Substitutions in a minibinder designed against MraZ

The starting design was a helical minibinder of 79 residues, modelled with its second and third helices lying against the transcriptional regulator MraZ from an unclassified gammaproteobacterium. Every structure here was computed rather than measured, as was every judgment that a change raised, lowered or preserved binding.

The target sequence: MFSGESYLSLDDKGRLAIPARFRDGLRDSCASQLMSVIDPASSAQRLLLYPLDEWTLVVEQLKGMPNADPVANRFKSLFVGRSVPVEVDKQGRILLPPKHREHARLDSRVVLVGQITKFEIWDEQAWNDYCGTNAEELDLNGMGEGSPLRTLSY

The starting binder sequence: SALEALIAQFDEAKELARRGELSVEEAVRRFRDIRRLFQALLRREAAGGGESEALSAYRKRIYRAFADLLLEAFAREQQ

The predicted pose of the binder on its target:
């Protein structure tokens, strides 16, 4: 389980040091093998970083969607077709692909956000803007009756 | 043995992929089985005092190979 924000530096070759607190879990669960993914569904330009085992669960769900649905087919092409395997090296770093760094407009400062079973990678300024420009707070009581968030106990 | 079963699973997946016959569904299922077999091997090594460097390096190579096999299988099925 991965949580919290980590403010990190991206070096001139595109390497990112994975925080030490996550390294044992990644070694144990997925042999430090990850998948870097361009998020096709987000208006914010971010990357998703999946442990390999978690990524295969998403692929399994996607294989069950009909190819005749053009939205589902486009999502498959963007999510899976642009995925790139990465691994945590002996120094604890991953190398982000150039096209992924370009997509997310990554500068030297990045934020790694734990998302329970995966991570998000953001440019630091983009992350701060995303958190700040979402000044409208979630109104769980105003959500539609079908929303799972209305019944969340927290 | 768990190691022999793991090698067989991987060799079969590679052969199917070479022939263009490894589906996404089959690749996912074989990866899940290989992951289970590695976890059993690692559990035995932990009881004996830790994970061997050779087993850990082999696990990394196999997992990376399966990531590539999955991507190749997906690309074939999108044609």
């Amino acid at each position: 389980m991965f949580s919290g924000e980590s403010y990190l530096s991206l070096d001139d070759k595109g390497r990112l040091a994975i925080p030490a607190r996550f390294r044992d879990g990644l070694r144990d669960s997925c042999a430090s093998q990850l998948m870097s993914v361009i998020d096709p569904a987000s208006s914010a330009q971010r990357l998703l970083l999946y442990p390999l085992d978690e990524w295969t669960l998403v692929v399994e769900q996607l294989k069950g969607m009909p190819n005749a649905d053009p939205v589902a087919n486009r999502f498959k092409s963007l999510f899976v077709g642009r995925s790139v395997p990465v691994e945590v090296d002996k120094q604890g770093r991953i190398l982000l692909p150039p096209k992924h760094r370009e997509h997310a407009r990554l500068d030297s400062r990045v934020v790694l956000v734990g998302q329970i079973t995966k991570f998000e990678i953001w440019d630091e300024q983009a992350w701060n803007d995303y958190c700040g420009t979402n000044a409208e707070e979630l109104d769980l009581n105003g959500m539609g009756e079908g929303s799972p968030l209305r019944t969340l106990s927290y | 043995s768990a190691l022999e079963a793991l090698i067989a699973q991987f060799d079969e997946a590679k052969e199917l992929a070479r022939r263009g016959e490894l589906s996404v569904e089959e690749a996912v299922r074989r990866f899940r089985d290989i992951r289970r077999l590695f976890q059993a091997l690692l559990r035995r090594e932990a009881a004996g005092g830790g994970e061997s460097e050779a087993l850990s390096a082999y696990r990394k190579r196999i997992y990376r190979a399966f990531a590539d096999l999955l991507l190749e299988a997906f690309a074939r099925e999108q044609q």

From the second helix, the binder's Phe31 rested on the target's Leu52, Asp53 and Thr56, while Arg32 and Arg35 formed salt bridges with the target's Glu60 and Asp53. The third helix ran from the target's Arg27 to Ala31 stretch across to a largely hydrophobic surface around Trp55, Val80 and Pro85. Each trial made one substitution in the running best, which at first was this design.

We began with Q78T, near the end of the binder's third helix, where Gln78 only grazed the target's Asn67, Asn73, Lys76 and Ser77. The prediction was that Q78T was likely a setback. Threonine kept no lasting contact with the target. It is shorter than glutamine and less comfortable in a helix, and either could have mattered.

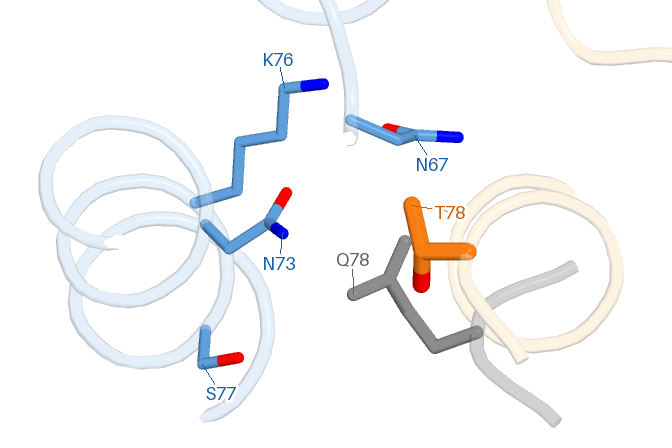
Q78T is shown near the target's Asn67, Asn73, Lys76 and Ser77, with the old side chain gray, the new one orange and target residues blue. Only one of the repeated predictions is pictured each time, with dashes for its possible hydrogen bonds; the text counts only contacts that most of the models share.

Next came E25I in the second helix, where the binder's Glu25 lay against the target's Lys63. When E25I was introduced into the running best, predicted binding declined sharply. The variant could not be placed on the target with confidence. An acidic side chain is a natural neighbor for lysine, so losing the charge may have contributed.

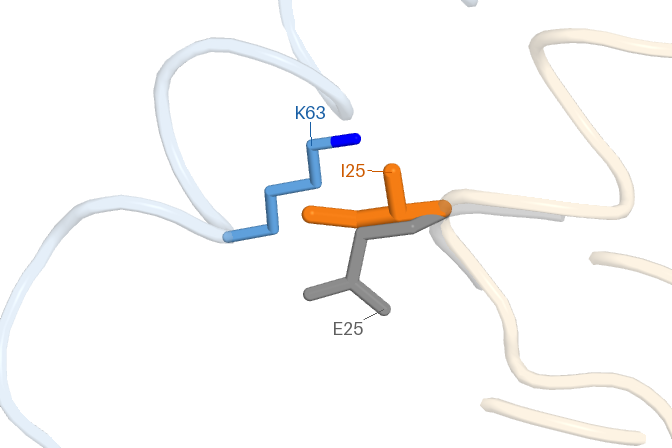
E25I is shown beside the target's Lys63, with the variant laid onto the earlier design's pose.

K60L changed the binder's Lys60, a third-helix residue that touched the target's Ala31. In terms of predicted binding, this was a large step backward, and no reliable pose emerged. Leucine might seem a fair partner for alanine, but the target's Glu87 is also nearby, and the positive charge may have been useful.

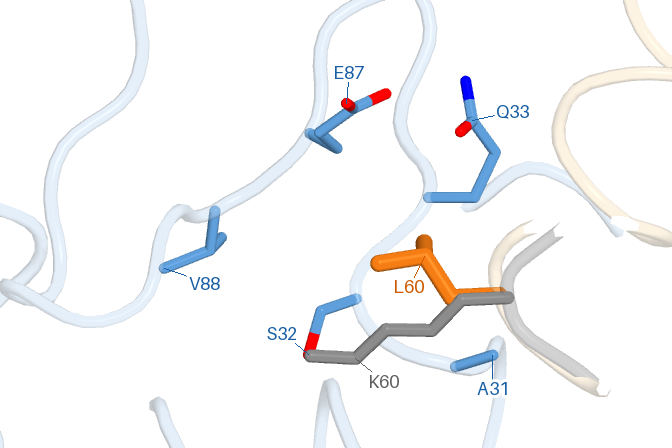
K60L is shown with the target's Ala31, Ser32, Gln33, Glu87 and Val88.

K60N replaced the same lysine, beside the target's Ala31, with a short polar residue. In the model, this substitution disfavored binding. Asparagine only brushed the target's Ala31, Gln33 and Glu87, and the binder's Arg59 lost its hydrogen bond to the backbone of the target's Asp28. A short, neutral side chain apparently offered too little here.

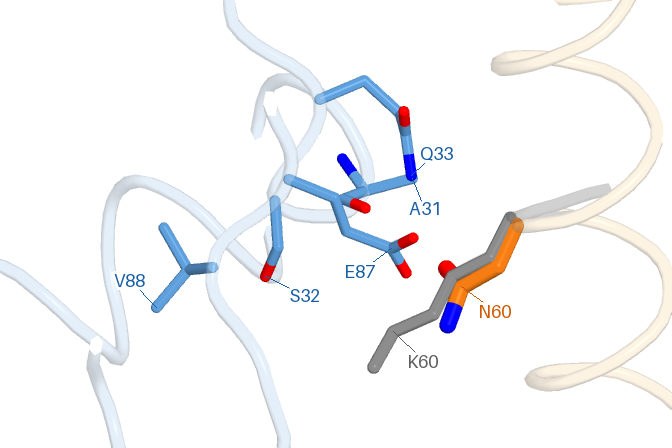
K60N is shown with the target's Ala31, Ser32, Gln33, Glu87 and Val88.

Y63V took us one turn along the third helix, where the binder's Tyr63 nestled among the target's Cys30, Ala31, Gln33 and Leu52. Y63V was expected to weaken binding greatly. The model found no convincing arrangement for the complex, plausibly because valine is too small to cover the surface that the ring had covered.

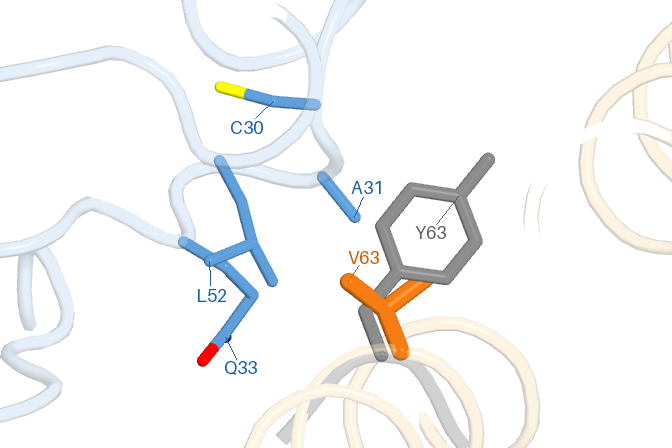
Y63V is shown among the target's Cys30, Ala31, Gln33 and Leu52.

L71W enlarged the binder's Leu71, which sat against the target's Trp55 and Pro85 farther along that helix. By prediction, L71W was likely a major setback. There was no dependable pose to inspect, but a reasonable inference is that tryptophan's double ring did not fit a space suited to leucine.

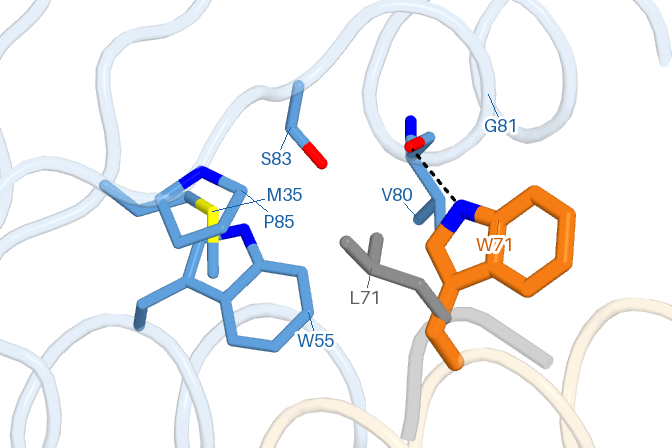
L71W is shown with the target's Met35, Trp55, Val80, Gly81, Ser83 and Pro85.

F74L altered the binder's Phe74, whose ring reached from the third helix to the target's Lys76 and Val80. With F74L in the running best, computed binding declined. Leucine kept the target's Val80 and touched Trp55 and Val59, but lost Lys76. A broad, flat ring seems to span this patch better.

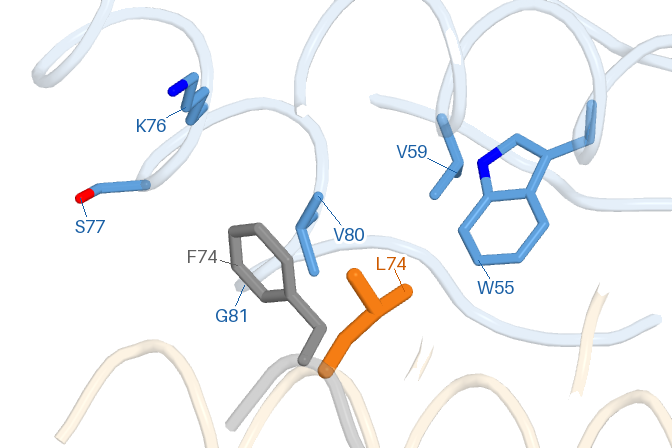
F74L is shown with the target's Trp55, Val59, Lys76, Ser77, Val80 and Gly81.

K60F returned to the binder's Lys60 and its contact with the target's Ala31. For modelled binding, this was a long step back from the running best, and the binder's placement became uncertain. Like leucine, phenylalanine brought uncharged, greasy bulk to a partly polar corner of the target, which probably suited it poorly.

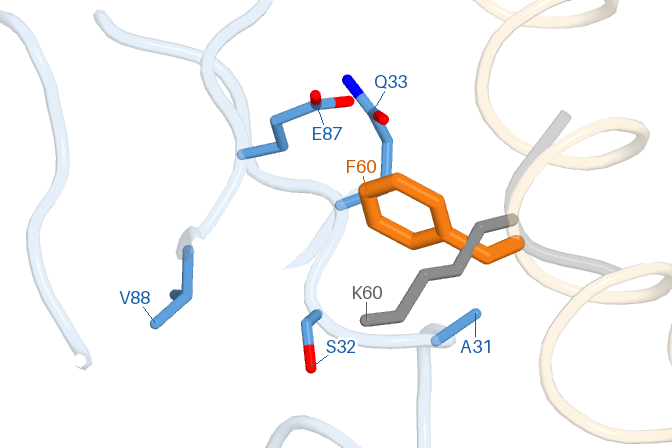
K60F is shown with the target's Ala31, Ser32, Gln33, Glu87 and Val88.

R32M, in the second helix, replaced the binder's Arg32, which had a salt bridge to the target's Glu60. The calculation indicated that R32M disfavored binding. Methionine settled against the target's Thr56 and Leu57, and the binder's Val28 gained contact with Thr56. The added packing apparently did not repay the lost charge pair.

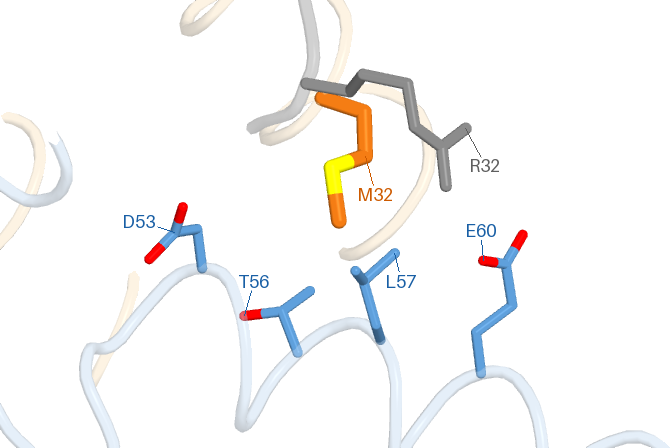
R32M is shown with the target's Asp53, Thr56, Leu57 and Glu60.

K60R exchanged the binder's Lys60, still resting on the target's Ala31, for arginine. K60R was expected to improve binding, and it was carried forward into the running best. Arginine kept the Ala31 contact and added a salt bridge with the target's Glu87, while the binder's Gln78 gained a hydrogen bond to the target's Ser77. Arginine preserves the charge and reaches farther than lysine, which probably helped it meet the glutamate.

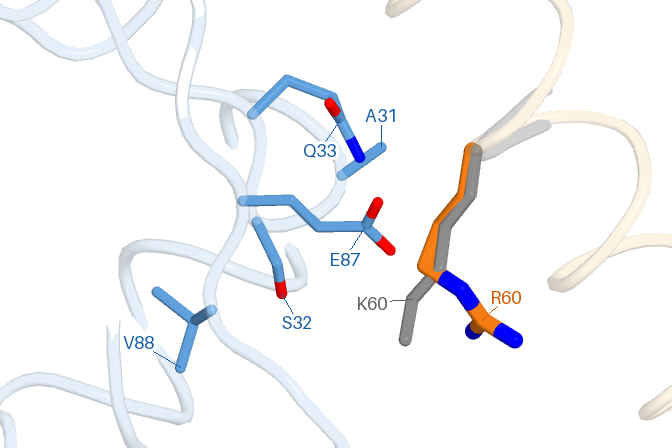
K60R is shown with the target's Ala31, Ser32, Gln33, Glu87 and Val88.

R59Y changed the neighboring residue. The binder's Arg59 hydrogen-bonded to the backbone of the target's Arg27 and Asp28 and leaned on Ala31. The model suggested that R59Y was likely a severe setback, and it gave no trustworthy pose. Arginine can donate hydrogen bonds to several backbone carbonyls at once, something tyrosine's lone hydroxyl presumably could not reproduce.

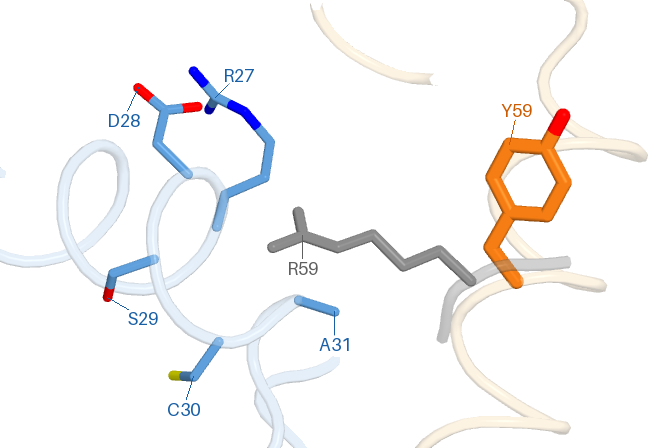
R59Y is shown with the target's Arg27, Asp28, Ser29, Cys30 and Ala31.

Y63F removed just the hydroxyl from the binder's Tyr63, which lay against the target's Cys30, Ala31, Gln33 and Leu52. When Y63F was introduced, predicted binding improved, and this variant became the running best. Phenylalanine touched the same residues, and the binder's Gln78 lost its hydrogen bond to the target's Ser77, so the contacts do not explain the gain. Together with the valine result, it suggests that the site wants a ring and has little use for the hydroxyl.

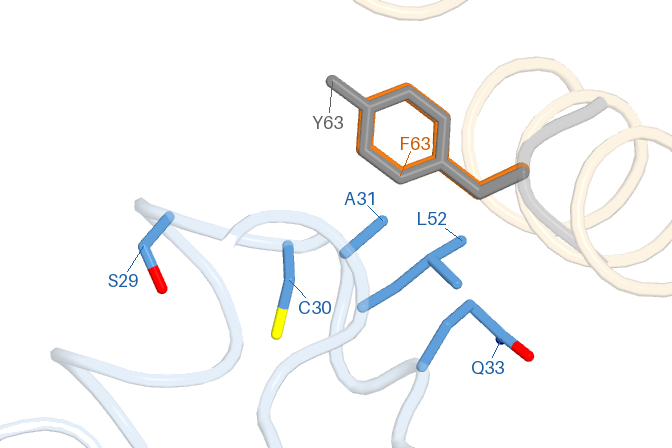
Y63F is shown among the target's Ser29, Cys30, Ala31, Gln33 and Leu52.

R32Q put a neutral, polar residue in place of the binder's Arg32, the salt-bridge partner of the target's Glu60. In terms of computed binding, R32Q fell far behind the running best. Glutamine hydrogen-bonded to the target's Thr56 instead. The binder's Val28 picked up contact with the target's Glu60, and its Leu71 lost touch with the target's Met35. A neutral hydrogen bond seems to have been a poor substitute for the salt bridge.

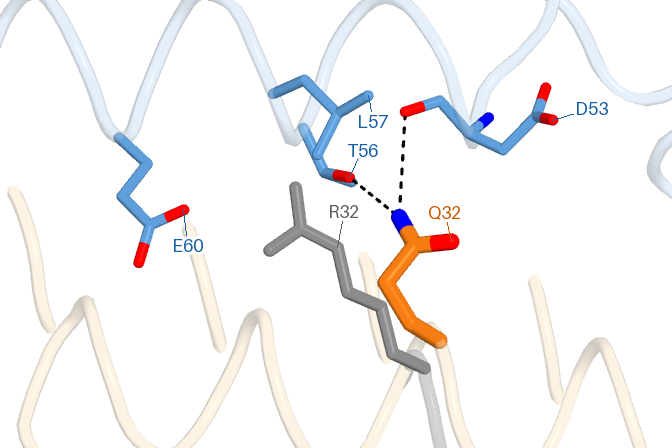
R32Q is shown with the target's Asp53, Thr56, Leu57 and Glu60.

R32M then came up again, now in a binder carrying K60R and Y63F, where Arg32 still paired with the target's Glu60. Here it was predicted to disfavor binding strongly, and the complex had no well-defined pose. Why the penalty was larger this time is unclear, but every replacement at this position had removed the positive charge, the likeliest common cause.

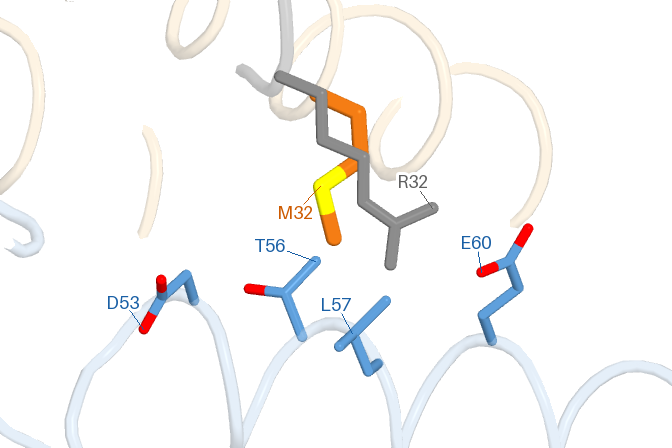
R32M is shown in the updated binder with the target's Asp53, Thr56, Leu57 and Glu60.

F74M put a flexible chain in place of the binder's Phe74, which by now touched the target's Lys63, Lys76 and Val80. F74M was expected to weaken binding. Methionine contacted the target's Val59 and Val80 but neither lysine, while the binder's Val28 gained contact with the target's Glu60. As with leucine, being hydrophobic was apparently not enough without the ring's breadth.

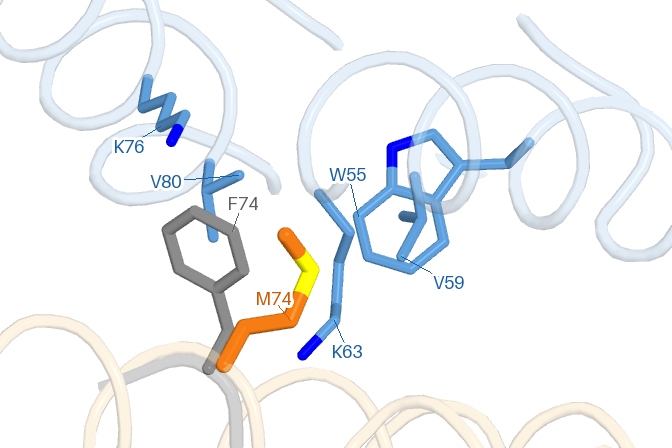
F74M is shown with the target's Trp55, Val59, Lys63, Lys76 and Val80.

R60Q replaced the binder's Arg60. In the running best, this arginine lay against the target's Ala31 and Glu87, formed a salt bridge with Glu87, and hydrogen-bonded to Ser32 and the backbone of Val88. Computationally, R60Q was likely a serious setback, leaving the binder without a credible pose. Glutamine can hydrogen-bond but has no charge, and every neutral residue tried here had fared worse than the positive one it replaced.

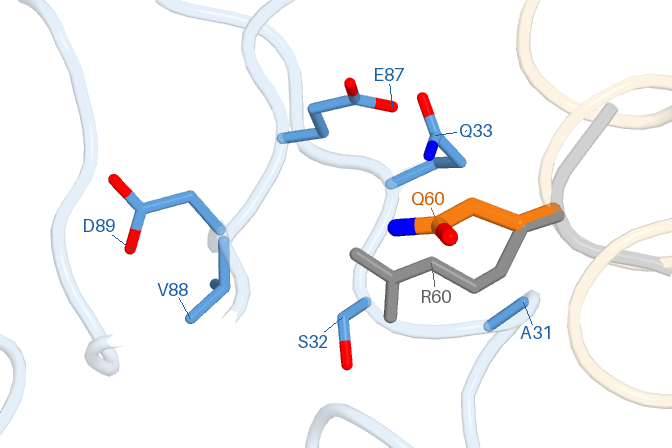
R60Q is shown with the target's Ala31, Ser32, Gln33, Glu87, Val88 and Asp89.

E77A trimmed the binder's Glu77, late in the third helix, which formed a salt bridge with the target's Lys63. Once E77A was introduced, modelled binding dropped steeply, and the binder could not be positioned reliably. Alanine is at home in helices, so the lost charge pair is the more likely cause.

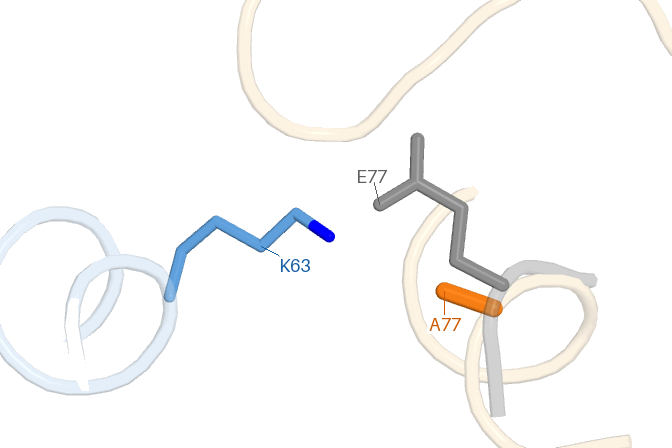
E77A is shown beside the target's Lys63.

L70I swapped the binder's Leu70, which rested on the target's Trp55 from the third helix, for its isomer. In terms of predicted binding, L70I was an improvement over the running best, and it was kept. Isoleucine still rested on Trp55, and the binder's Glu25 regained contact with the target's Lys63. The different branching may fit the tryptophan better, though the contacts do not settle that.

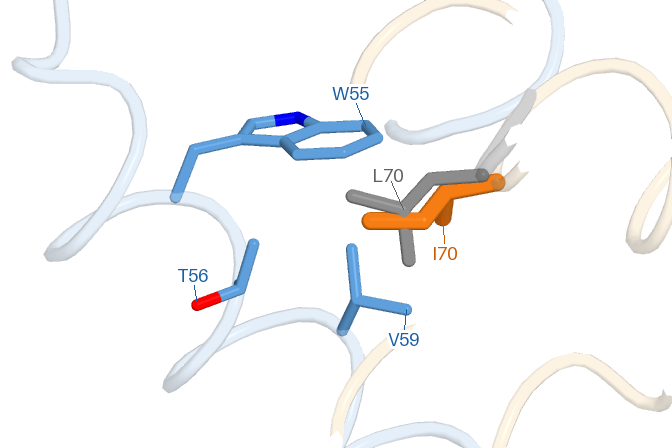
L70I is shown with the target's Trp55, Thr56 and Val59.

That variant was the best overall. It carried K60R, Y63F and L70I, had a confidently modelled interface, and was predicted to bind far better than the starting design.

The final binder sequence: SALEALIAQFDEAKELARRGELSVEEAVRRFRDIRRLFQALLRREAAGGGESEALSAYRRRIFRAFADLILEAFAREQQ

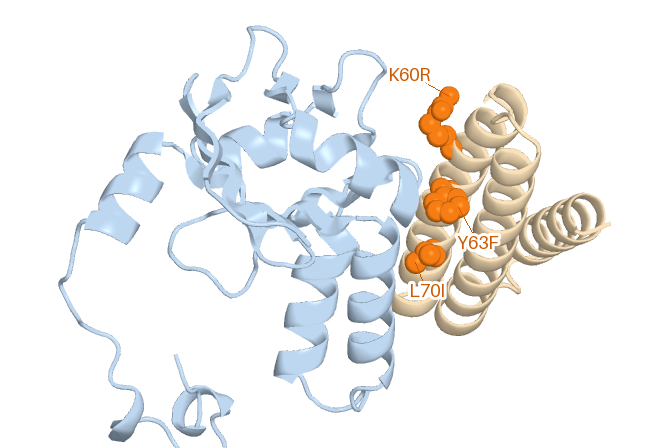
The whole final complex is shown with the target pale blue, the binder pale orange and the side chains that differ from the start as orange spheres.

So what does this target want? The predictions favor a closely fitted hydrophobic strip along the binder's third helix. That means phenylalanine at 63 against the target's Cys30 to Gln33 stretch and Leu52, isoleucine at 70 on Trp55, leucine at 71 between Met35, Trp55 and Pro85, and phenylalanine at 74 by Lys76 and Val80. The binder's Val28, Phe31, Arg35 and Ala67 also sat in the interface, but were never varied.

Around that strip, the predictions favor long, charged side chains. The binder's Arg32 pairs with the target's Glu60, its Arg59 holds the target's backbone at Arg27 and Asp28, and its Glu25 and Glu77 attend the target's Lys63. Arginine is also preferred at binder position 60, although its salt bridge to the target's Glu87 was absent from the final model, leaving that explanation tentative. The predictions argue against neutralizing any of these charges, giving up the rings at binder positions 63 and 74, crowding 71 with tryptophan, or shortening Gln78 to threonine.